Mutating a minibinder against archaemetzincin

The target is archaemetzincin: MAGKIVIVPIGEVDGGILESLQDSIGKILEKEVCMGQALNPPDFAYNGRRKQYFSSAILLKLKEVEREIGDRVLGVVDFDLYVPSLNFVFGEADLENRVAIISLCRLRQEFYGLSEDMEQFKERVLKEGIHELGHTYGLGHCSNPLCVMHFSNRLLDTDIKKASLCPQCGKRFKQGRLSPD

The starting minibinder is: GLSPKTRKKMRDRLKLFILQVKHVLENAEKYRGQKKDGESMEELVERILEEVKEEFIEDMKDFLEEDAAQ

Predicted complex (target, then binder):
């Protein structure tokens, strides 16, 4: 299982969250994780009517990040993301190009007018990061609601699941260098 | 003619539109939860692409109106 994970902040992203994410991903996935050079989001990706960035357009920028064969890139943004016909997404992955993106803003309690909860925020960020990275290793969605690969388009789903892969997904993750579709 | 600023906005918006169409076609299963009774997946994808097209046209009209008002 060669390859490292490169975390790339895009725009302004809190360094403390990035450090926490880097450490936790490395422990859970048992992979080397490093910080890449920060990028600016492409201007054309912004939708002024929605006040959101089109996540797939940012993924195109991430595939240009120089890295070694087998590396994955996880982009981290603190602005809102969308794809067509959905109100928002927490993240997106591109298996073919081995890049993924997550957005922090909707993972905070403050986004919903609630009191700050830093530990919950860190947990949500980690779960979303592992989820999207899992897709870059060929993992699909898992029916086990406690598995990090469980489909989560609501925070309740994210809060219920663990940051870890279930045994079945863990086996598939270790086989990910064979790039199953 | 169109101002350089408006031309850039329109080129950027066209690039975005192409990527949106590509996303919908490649990720059709993401939208399954929005399928209506009696609607095929192909019909769902067409409906979503119509929404993408309508947004694109609306944005282009807005850029032209802004340019004419300058």
């Amino acid at each position: 299982m060669a390859g490292k994970i490169v975390i790339v902040p895009i725009g302004e992203v809190d360094g403390g969250i990035l450090e926490s994410l880097q450490d936790s991903i490395g422990k859970i996935l048992e992979k080397e994780v490093c910080m890449g050079q920060a990028l600016n989001p492409p201007d054309f990706a912004y939708n002024g009517r929605r006040k959101q960035y089109f996540s797939s357009a940012i993924l195109l920028k991430l595939k240009e990040v120089e890295r070694e064969i087998g590396d994955r890139v996880l982009g981290v943004v603190d602005f809102d993301l969308y794809v067509p016909s959905l109100n928002f997404v927490f993240g997106e992955a591109d298996l073919e190009n081995r890049v993924a993106i997550i957005s922090l803003c909707r993972l905070r309690q403050e986004f919903y007018g609630l009191s700050e909860d830093m530990e919950q925020f860190k947990e949500r960020v980690l779960k979303e990061g592992i989820h999207e990275l899992g897709h870059t290793y060929g993992l699909g969605h898992c029916s086990n609601p406690l598995c990090v690969m469980h489909f989560s388009n609501r925070l309740l789903d994210t809060d219920i699941k663990k940051a870890s892969l279930c045994p079945q997904c863990g086996k598939r993750f270790k086989q990910g260098r064979l790039s199953p579709d | 003619g169109l101002s350089p600023k408006t031309r850039k906005k329109m080129r950027d918006r066209l690039k975005l539109f192409i990527l949106q169409v590509k996303h919908v076609l490649e990720n059709a299963e993401k939208y399954r939860g929005q399928k209506k009774d009696g609607e095929s997946m192909e019909e769902l994808v067409e409906r979503i692409l119509e929404e993408v097209k309508e947004e694109f046209i609306e944005d282009m009209k807005d850029f032209l109106e802004e340019d004419a008002a300058q």

All structures and outcomes here are computed predictions rather than measurements, and real binding may differ.

Q: In the first helix of the starting binder, L16 rests against the target's F54. What does the mutation L16F do?

A: Computed binding goes down sharply, and the starting design remains the current lead. The variant cannot be placed reliably on the target, so its contacts are unknown. A rigid aromatic ring may be too bulky for the space that leucine fills.

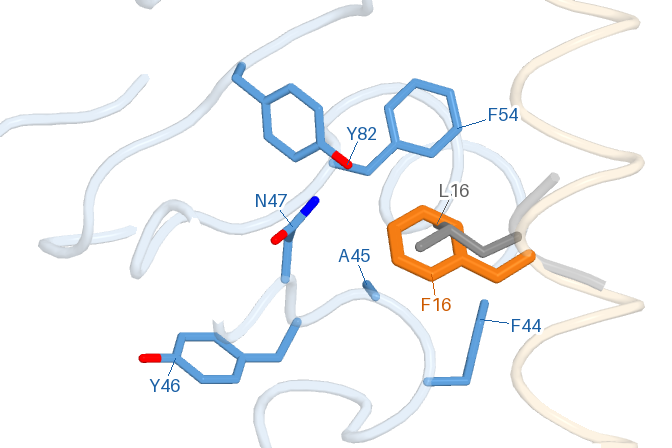
L16F, with the old side chain in gray, the new one in orange, and target residues including F44, N47, F54 and Y82 in blue. Dashes in these pictures mark polar contacts in a single prediction; only those that persist from model to model count as bonds in the text.

Q: The binder's E58, in the second helix, only grazes the target's R49. What happens when E58Q removes its charge?

A: Computed binding is essentially unchanged, and the mutation is not kept. Glutamine brushes R49 just as lightly, which suggests that this charge contributes little in the starting design.

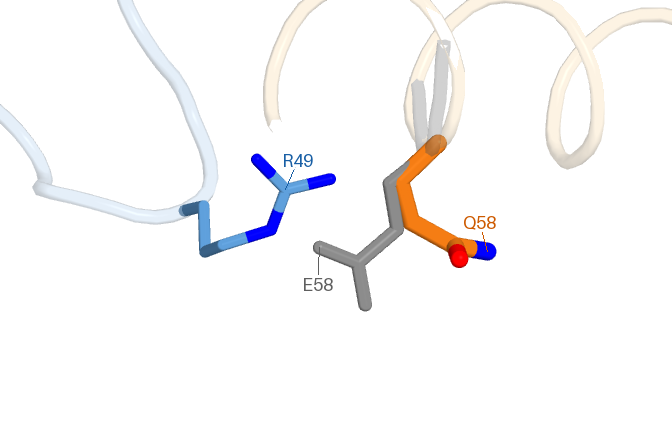
E58Q beside the target's R49.

Q: V24, in the binder's first helix, lies against the target's P84. How does V24I, which adds one carbon, fare?

A: It underperforms in silico, so valine stays. Isoleucine still meets P84, and the binder's K30 gains a salt bridge to the target's E92 and a hydrogen bond to the backbone of its A93. However, the binder's H23 loses its packing against P84, and its Y31 loses a hydrogen bond to that proline's backbone. The extra bulk probably disturbs how these neighbours sit.

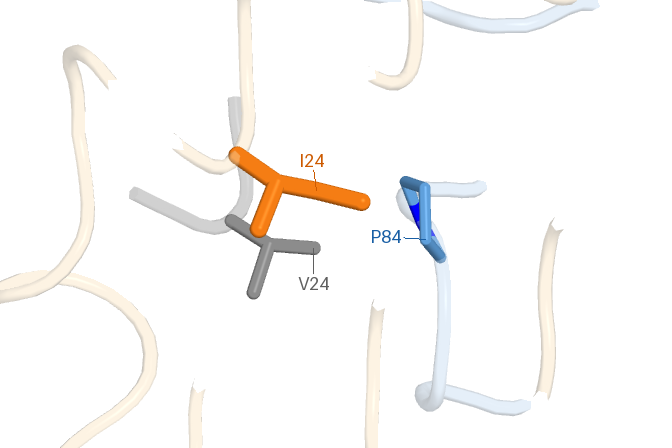
V24I next to the target's P84.

Q: L16Y replaces the binder leucine that contacts the target's F54 with a ring bearing a hydroxyl. What is the effect?

A: The result is a large predicted loss, and leucine is retained. No dependable model of the complex emerges. Since phenylalanine and tyrosine behave alike, the likely obstacle is the size or shape of the ring they share.

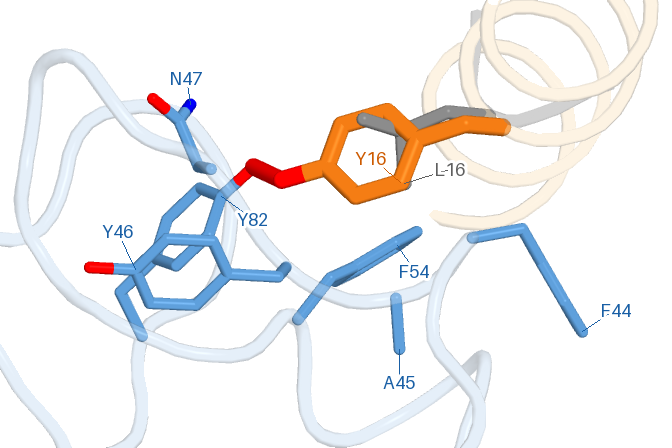
L16Y among target residues including F44, Y46, F54 and Y82.

Q: H23, in the binder's first helix, touches the target's F54, V83 and P84 and forms a hydrogen bond with its S56. What follows from H23Y?

A: Computed binding goes up, and this variant becomes the current lead. Tyrosine keeps V83 and P84 and reaches the target's E92, while giving up the F54 contact and the hydrogen bond. Its larger ring may cover this part of the surface well enough to outweigh those losses.

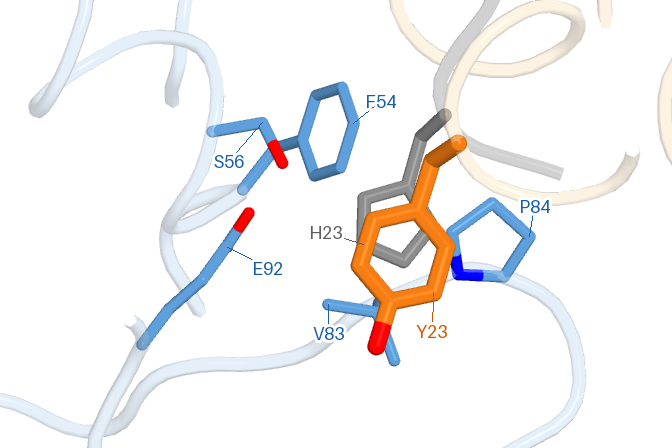
H23Y with the target's F54, S56, V83, P84 and E92.

Q: Earlier in the same helix, the binder's D12 sits against the target's F44. How does D12L compare with the current lead?

A: It outperforms the lead in silico by a wide margin and is carried forward with H23Y. Leucine also lies against F44, and the probable advantage is chemical: a carboxylate is costly to strip of water beside a phenyl ring, whereas burying a hydrocarbon there is favorable. Elsewhere, the binder's L16, Q20 and Y23 gain packing against the target's N47, Y82 and S56, respectively. Some contacts lapse, including that of the binder's L19 with the target's A57.

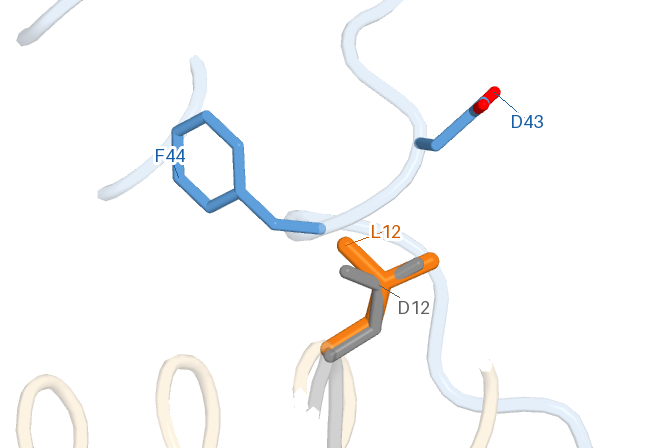
D12L near the target's D43 and F44, with the old binder laid onto the new pose.

Q: Y31, in the binder's first helix, lies over the target's P84 and S85 and donates a hydrogen bond to the P84 backbone. What does Y31I do?

A: This mutation is expected to hurt badly and is discarded. The variant's position on the target is too uncertain to describe. Isoleucine has neither the reach of the ring nor a hydroxyl, so it plausibly removes an anchor on this loop, although the trial cannot separate lost packing from the lost hydrogen bond.

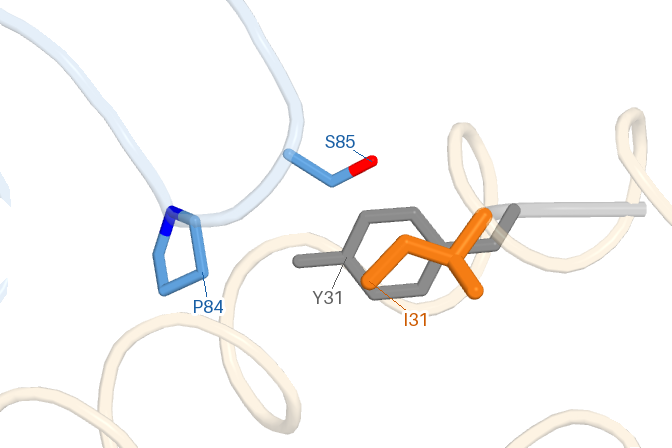
Y31I by the target's P84 and S85, with the variant laid onto the earlier design's pose.

Q: The binder's Q20, midway along the first helix, contacts the target's F54, Y82 and P84, with a hydrogen bond to Y82. What comes of shortening it with Q20N?

A: There is a predicted gain, and Q20N joins the current lead. Asparagine keeps the same partners and the hydrogen bond. Meanwhile, the binder's L12 picks up the target's D43, and the binder's V52 eases away from P84. The shorter amide may fit more snugly, with less flexibility to give up, though the contacts alone do not settle the reason.

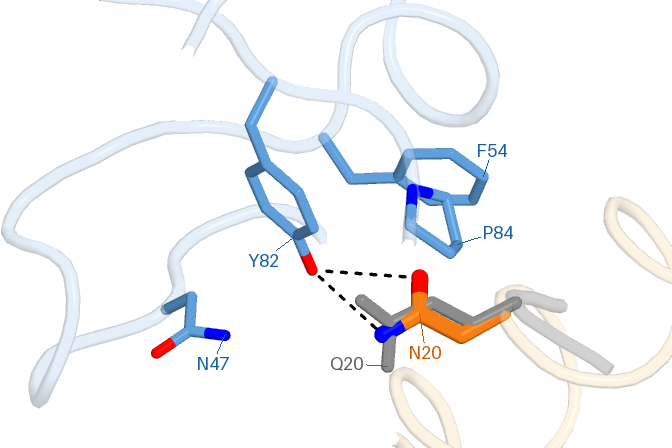
Q20N with the target's N47, F54, Y82 and P84.

Q: In the current lead, the binder's Y23 lies against the target's F54, S56, V83 and P84. What happens when Y23F takes away its hydroxyl?

A: Computed binding goes down, so tyrosine stays. Phenylalanine touches the same residues, but the binder's N20 loses F54. The target's R49 also loses its packing with the binder's E55 and its salt bridge with the binder's D59, gaining contact with E58 on that helix. Tyrosine does better here than both histidine and phenylalanine, which suggests that the large ring and its polar tip both matter. No hydrogen bond from that hydroxyl to the target is modelled, so its role is unclear.

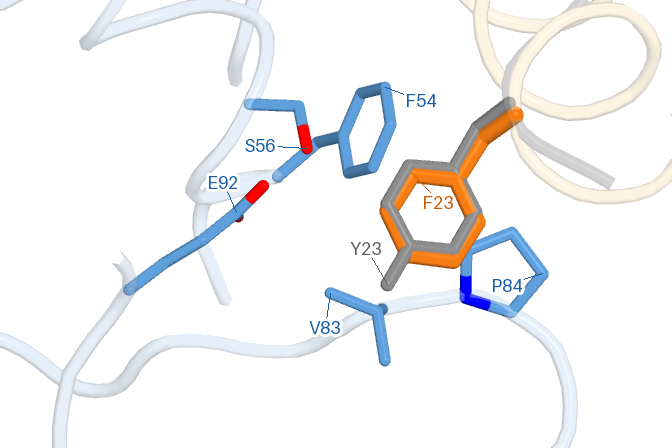
Y23F with the target's F54, S56, V83, P84 and E92.

Q: The binder's N20 nestles among the target's F54, Y82 and P84 and is hydrogen bonded to Y82. How does N20L, similar in size but nonpolar, perform?

A: It underperforms severely in silico and is dropped. Leucine retains the packing but cannot make the hydrogen bond. The binder's L12 also slips from the target's D43, and the binder's L16 from the target's A45 and N47. Both amides tried here bond to Y82, so that polar link probably helps to position the helix, even among largely hydrophobic neighbours.

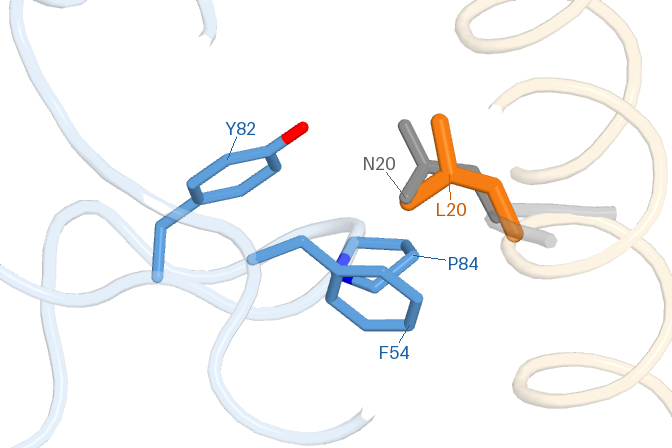
N20L among the target's F54, Y82 and P84.

Q: Next along the helix, the binder's L19 contacts a hydrophobic patch made of the target's F44, F54 and L60. What does L19F change?

A: Computed binding holds about level, and the current lead keeps leucine. Phenylalanine covers the same patch, while the binder's N20 loses touch with F54. This site seems to have room for a ring, unlike binder position 16, but draws no clear benefit from one.

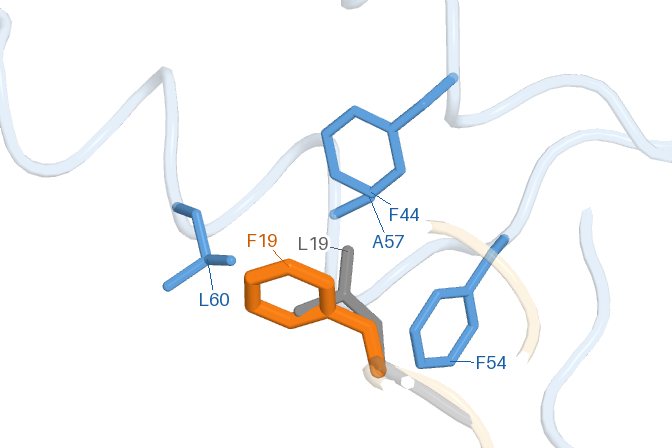
L19F with the target's F44, F54, A57 and L60.

Q: V52, in the binder's second helix, now only skims the target's P84. What is expected from V52I?

A: The mutation is predicted to be neutral and is not adopted. The longer isoleucine does make proper contact with P84, but this extra packing apparently adds little at a proline that the first helix already covers.

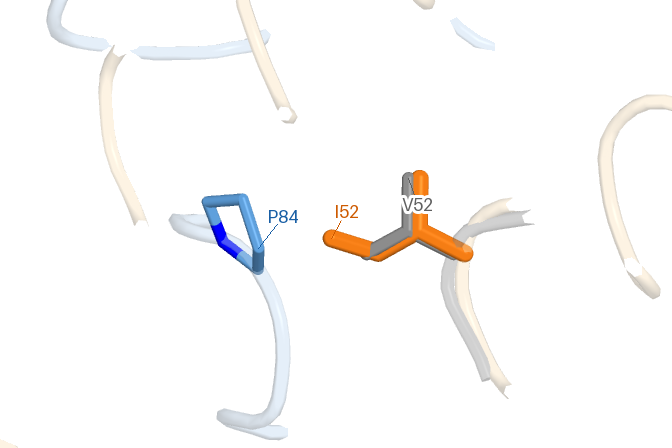
V52I beside the target's P84.

Q: Further along the second helix, the binder's D59 lies against the target's R49 and forms a salt bridge with it. How does D59E, with the same charge on a longer side chain, turn out?

A: It brings a predicted loss, and aspartate remains. Glutamate still touches R49 but trades the salt bridge for a hydrogen bond to the backbone of the target's G48. The neighbouring binder glutamates rearrange, and the binder's L19 and N20 lose the target's L60 and F54, respectively. The added length likely carries the charge past its best position.

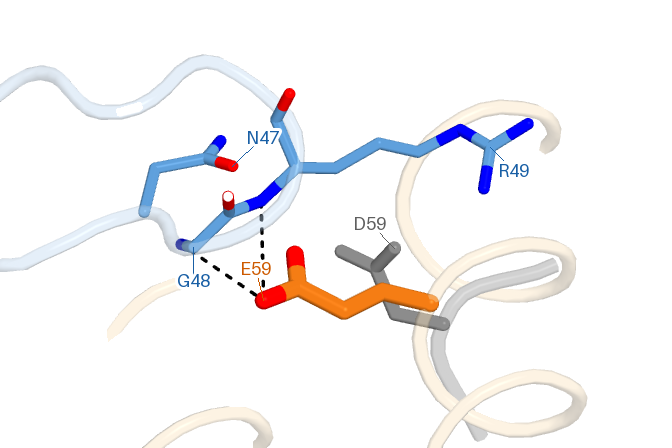
D59E near the target's N47, G48 and R49.

Q: The binder's K15, in the first helix, leans on the target's F44. What does K15H do?

A: The two designs perform about equally in silico, so lysine stays. Histidine also meets F44, and the binder's N20 loses its contact with the target's F54. Either lysine's hydrocarbon stem or histidine's ring seems able to supply the packing needed here.

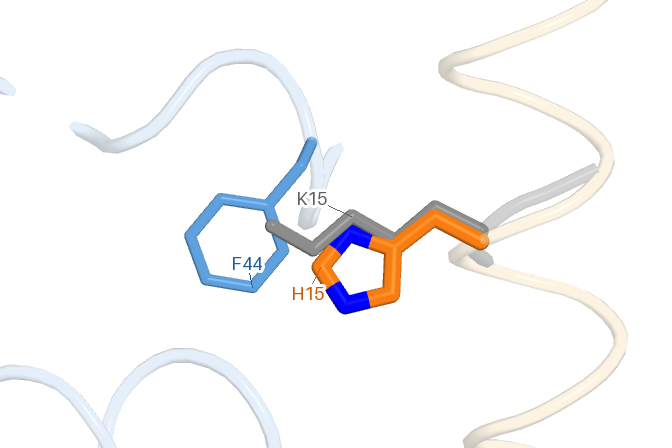
K15H next to the target's F44.

Q: E51, in the binder's second helix, makes only glancing contact with the target's S85. What follows when E51K reverses its charge?

A: The reversal is expected to hurt and is not kept. Lysine finds no stable partner on the target, and the binder's E55 and D59 lose, respectively, their packing and salt bridge with the target's R49. A positive charge may make this acidic helix less attractive to the target's arginines, which would let a residue matter with almost no direct contact.

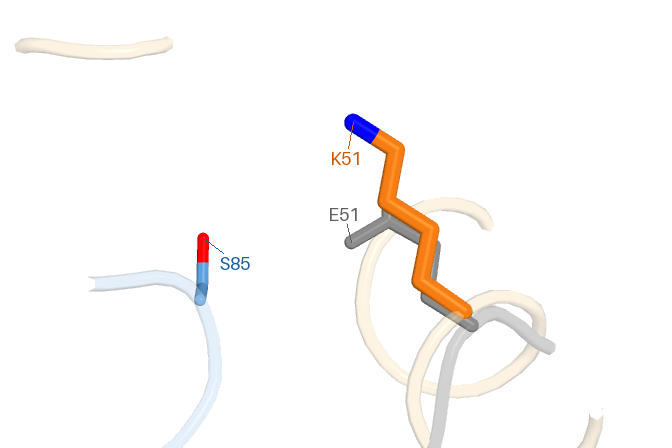
E51K near the target's S85.

The best design overall combines D12L, Q20N and H23Y. It has a confidently modelled interface and shows a large predicted gain over the start.

Its sequence is: GLSPKTRKKMRLRLKLFILNVKYVLENAEKYRGQKKDGESMEELVERILEEVKEEFIEDMKDFLEEDAAQ

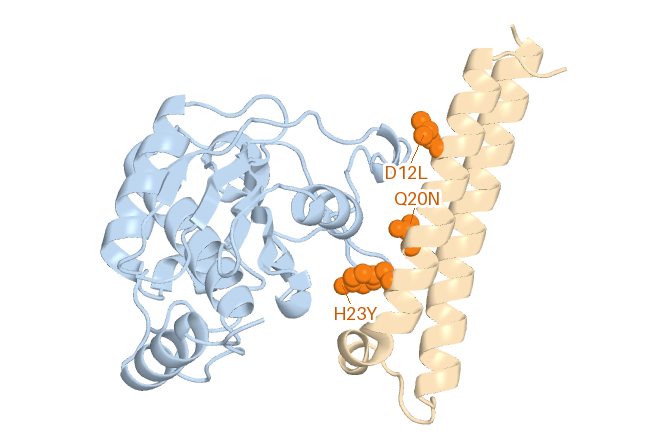
The final complex, with the target in pale blue, the binder in pale orange, and the side chains changed by D12L, Q20N and H23Y as orange spheres.

The predictions favor a binder whose first helix lays nonpolar side chains across the target's F44, F54 and L60. Leucine suits binder positions 12, 16 and 19, with phenylalanine tolerated at 19 and either lysine or histidine at 15. Against the target loop from Y82 to S85, they favor packing combined with polar groups: a short amide at binder position 20 to bond with Y82, tyrosine at 23, a compact valine at 24, and tyrosine at 31 to reach the P84 backbone.

On the second helix, they favor an acidic face. In the final model, the binder's E58, D59 and D62 form salt bridges with the target's R49, and the binder's E55 pairs with the target's R50, although positions 55 and 62 are untested and the charge at 58 appears dispensable in the starting design.

The binder features to avoid, by these predictions, are aspartate at 12, aromatic rings at 16, nonpolar replacements at 20, 23 or 31, extra bulk at 24, a positive charge at 51 and a longer acid at 59.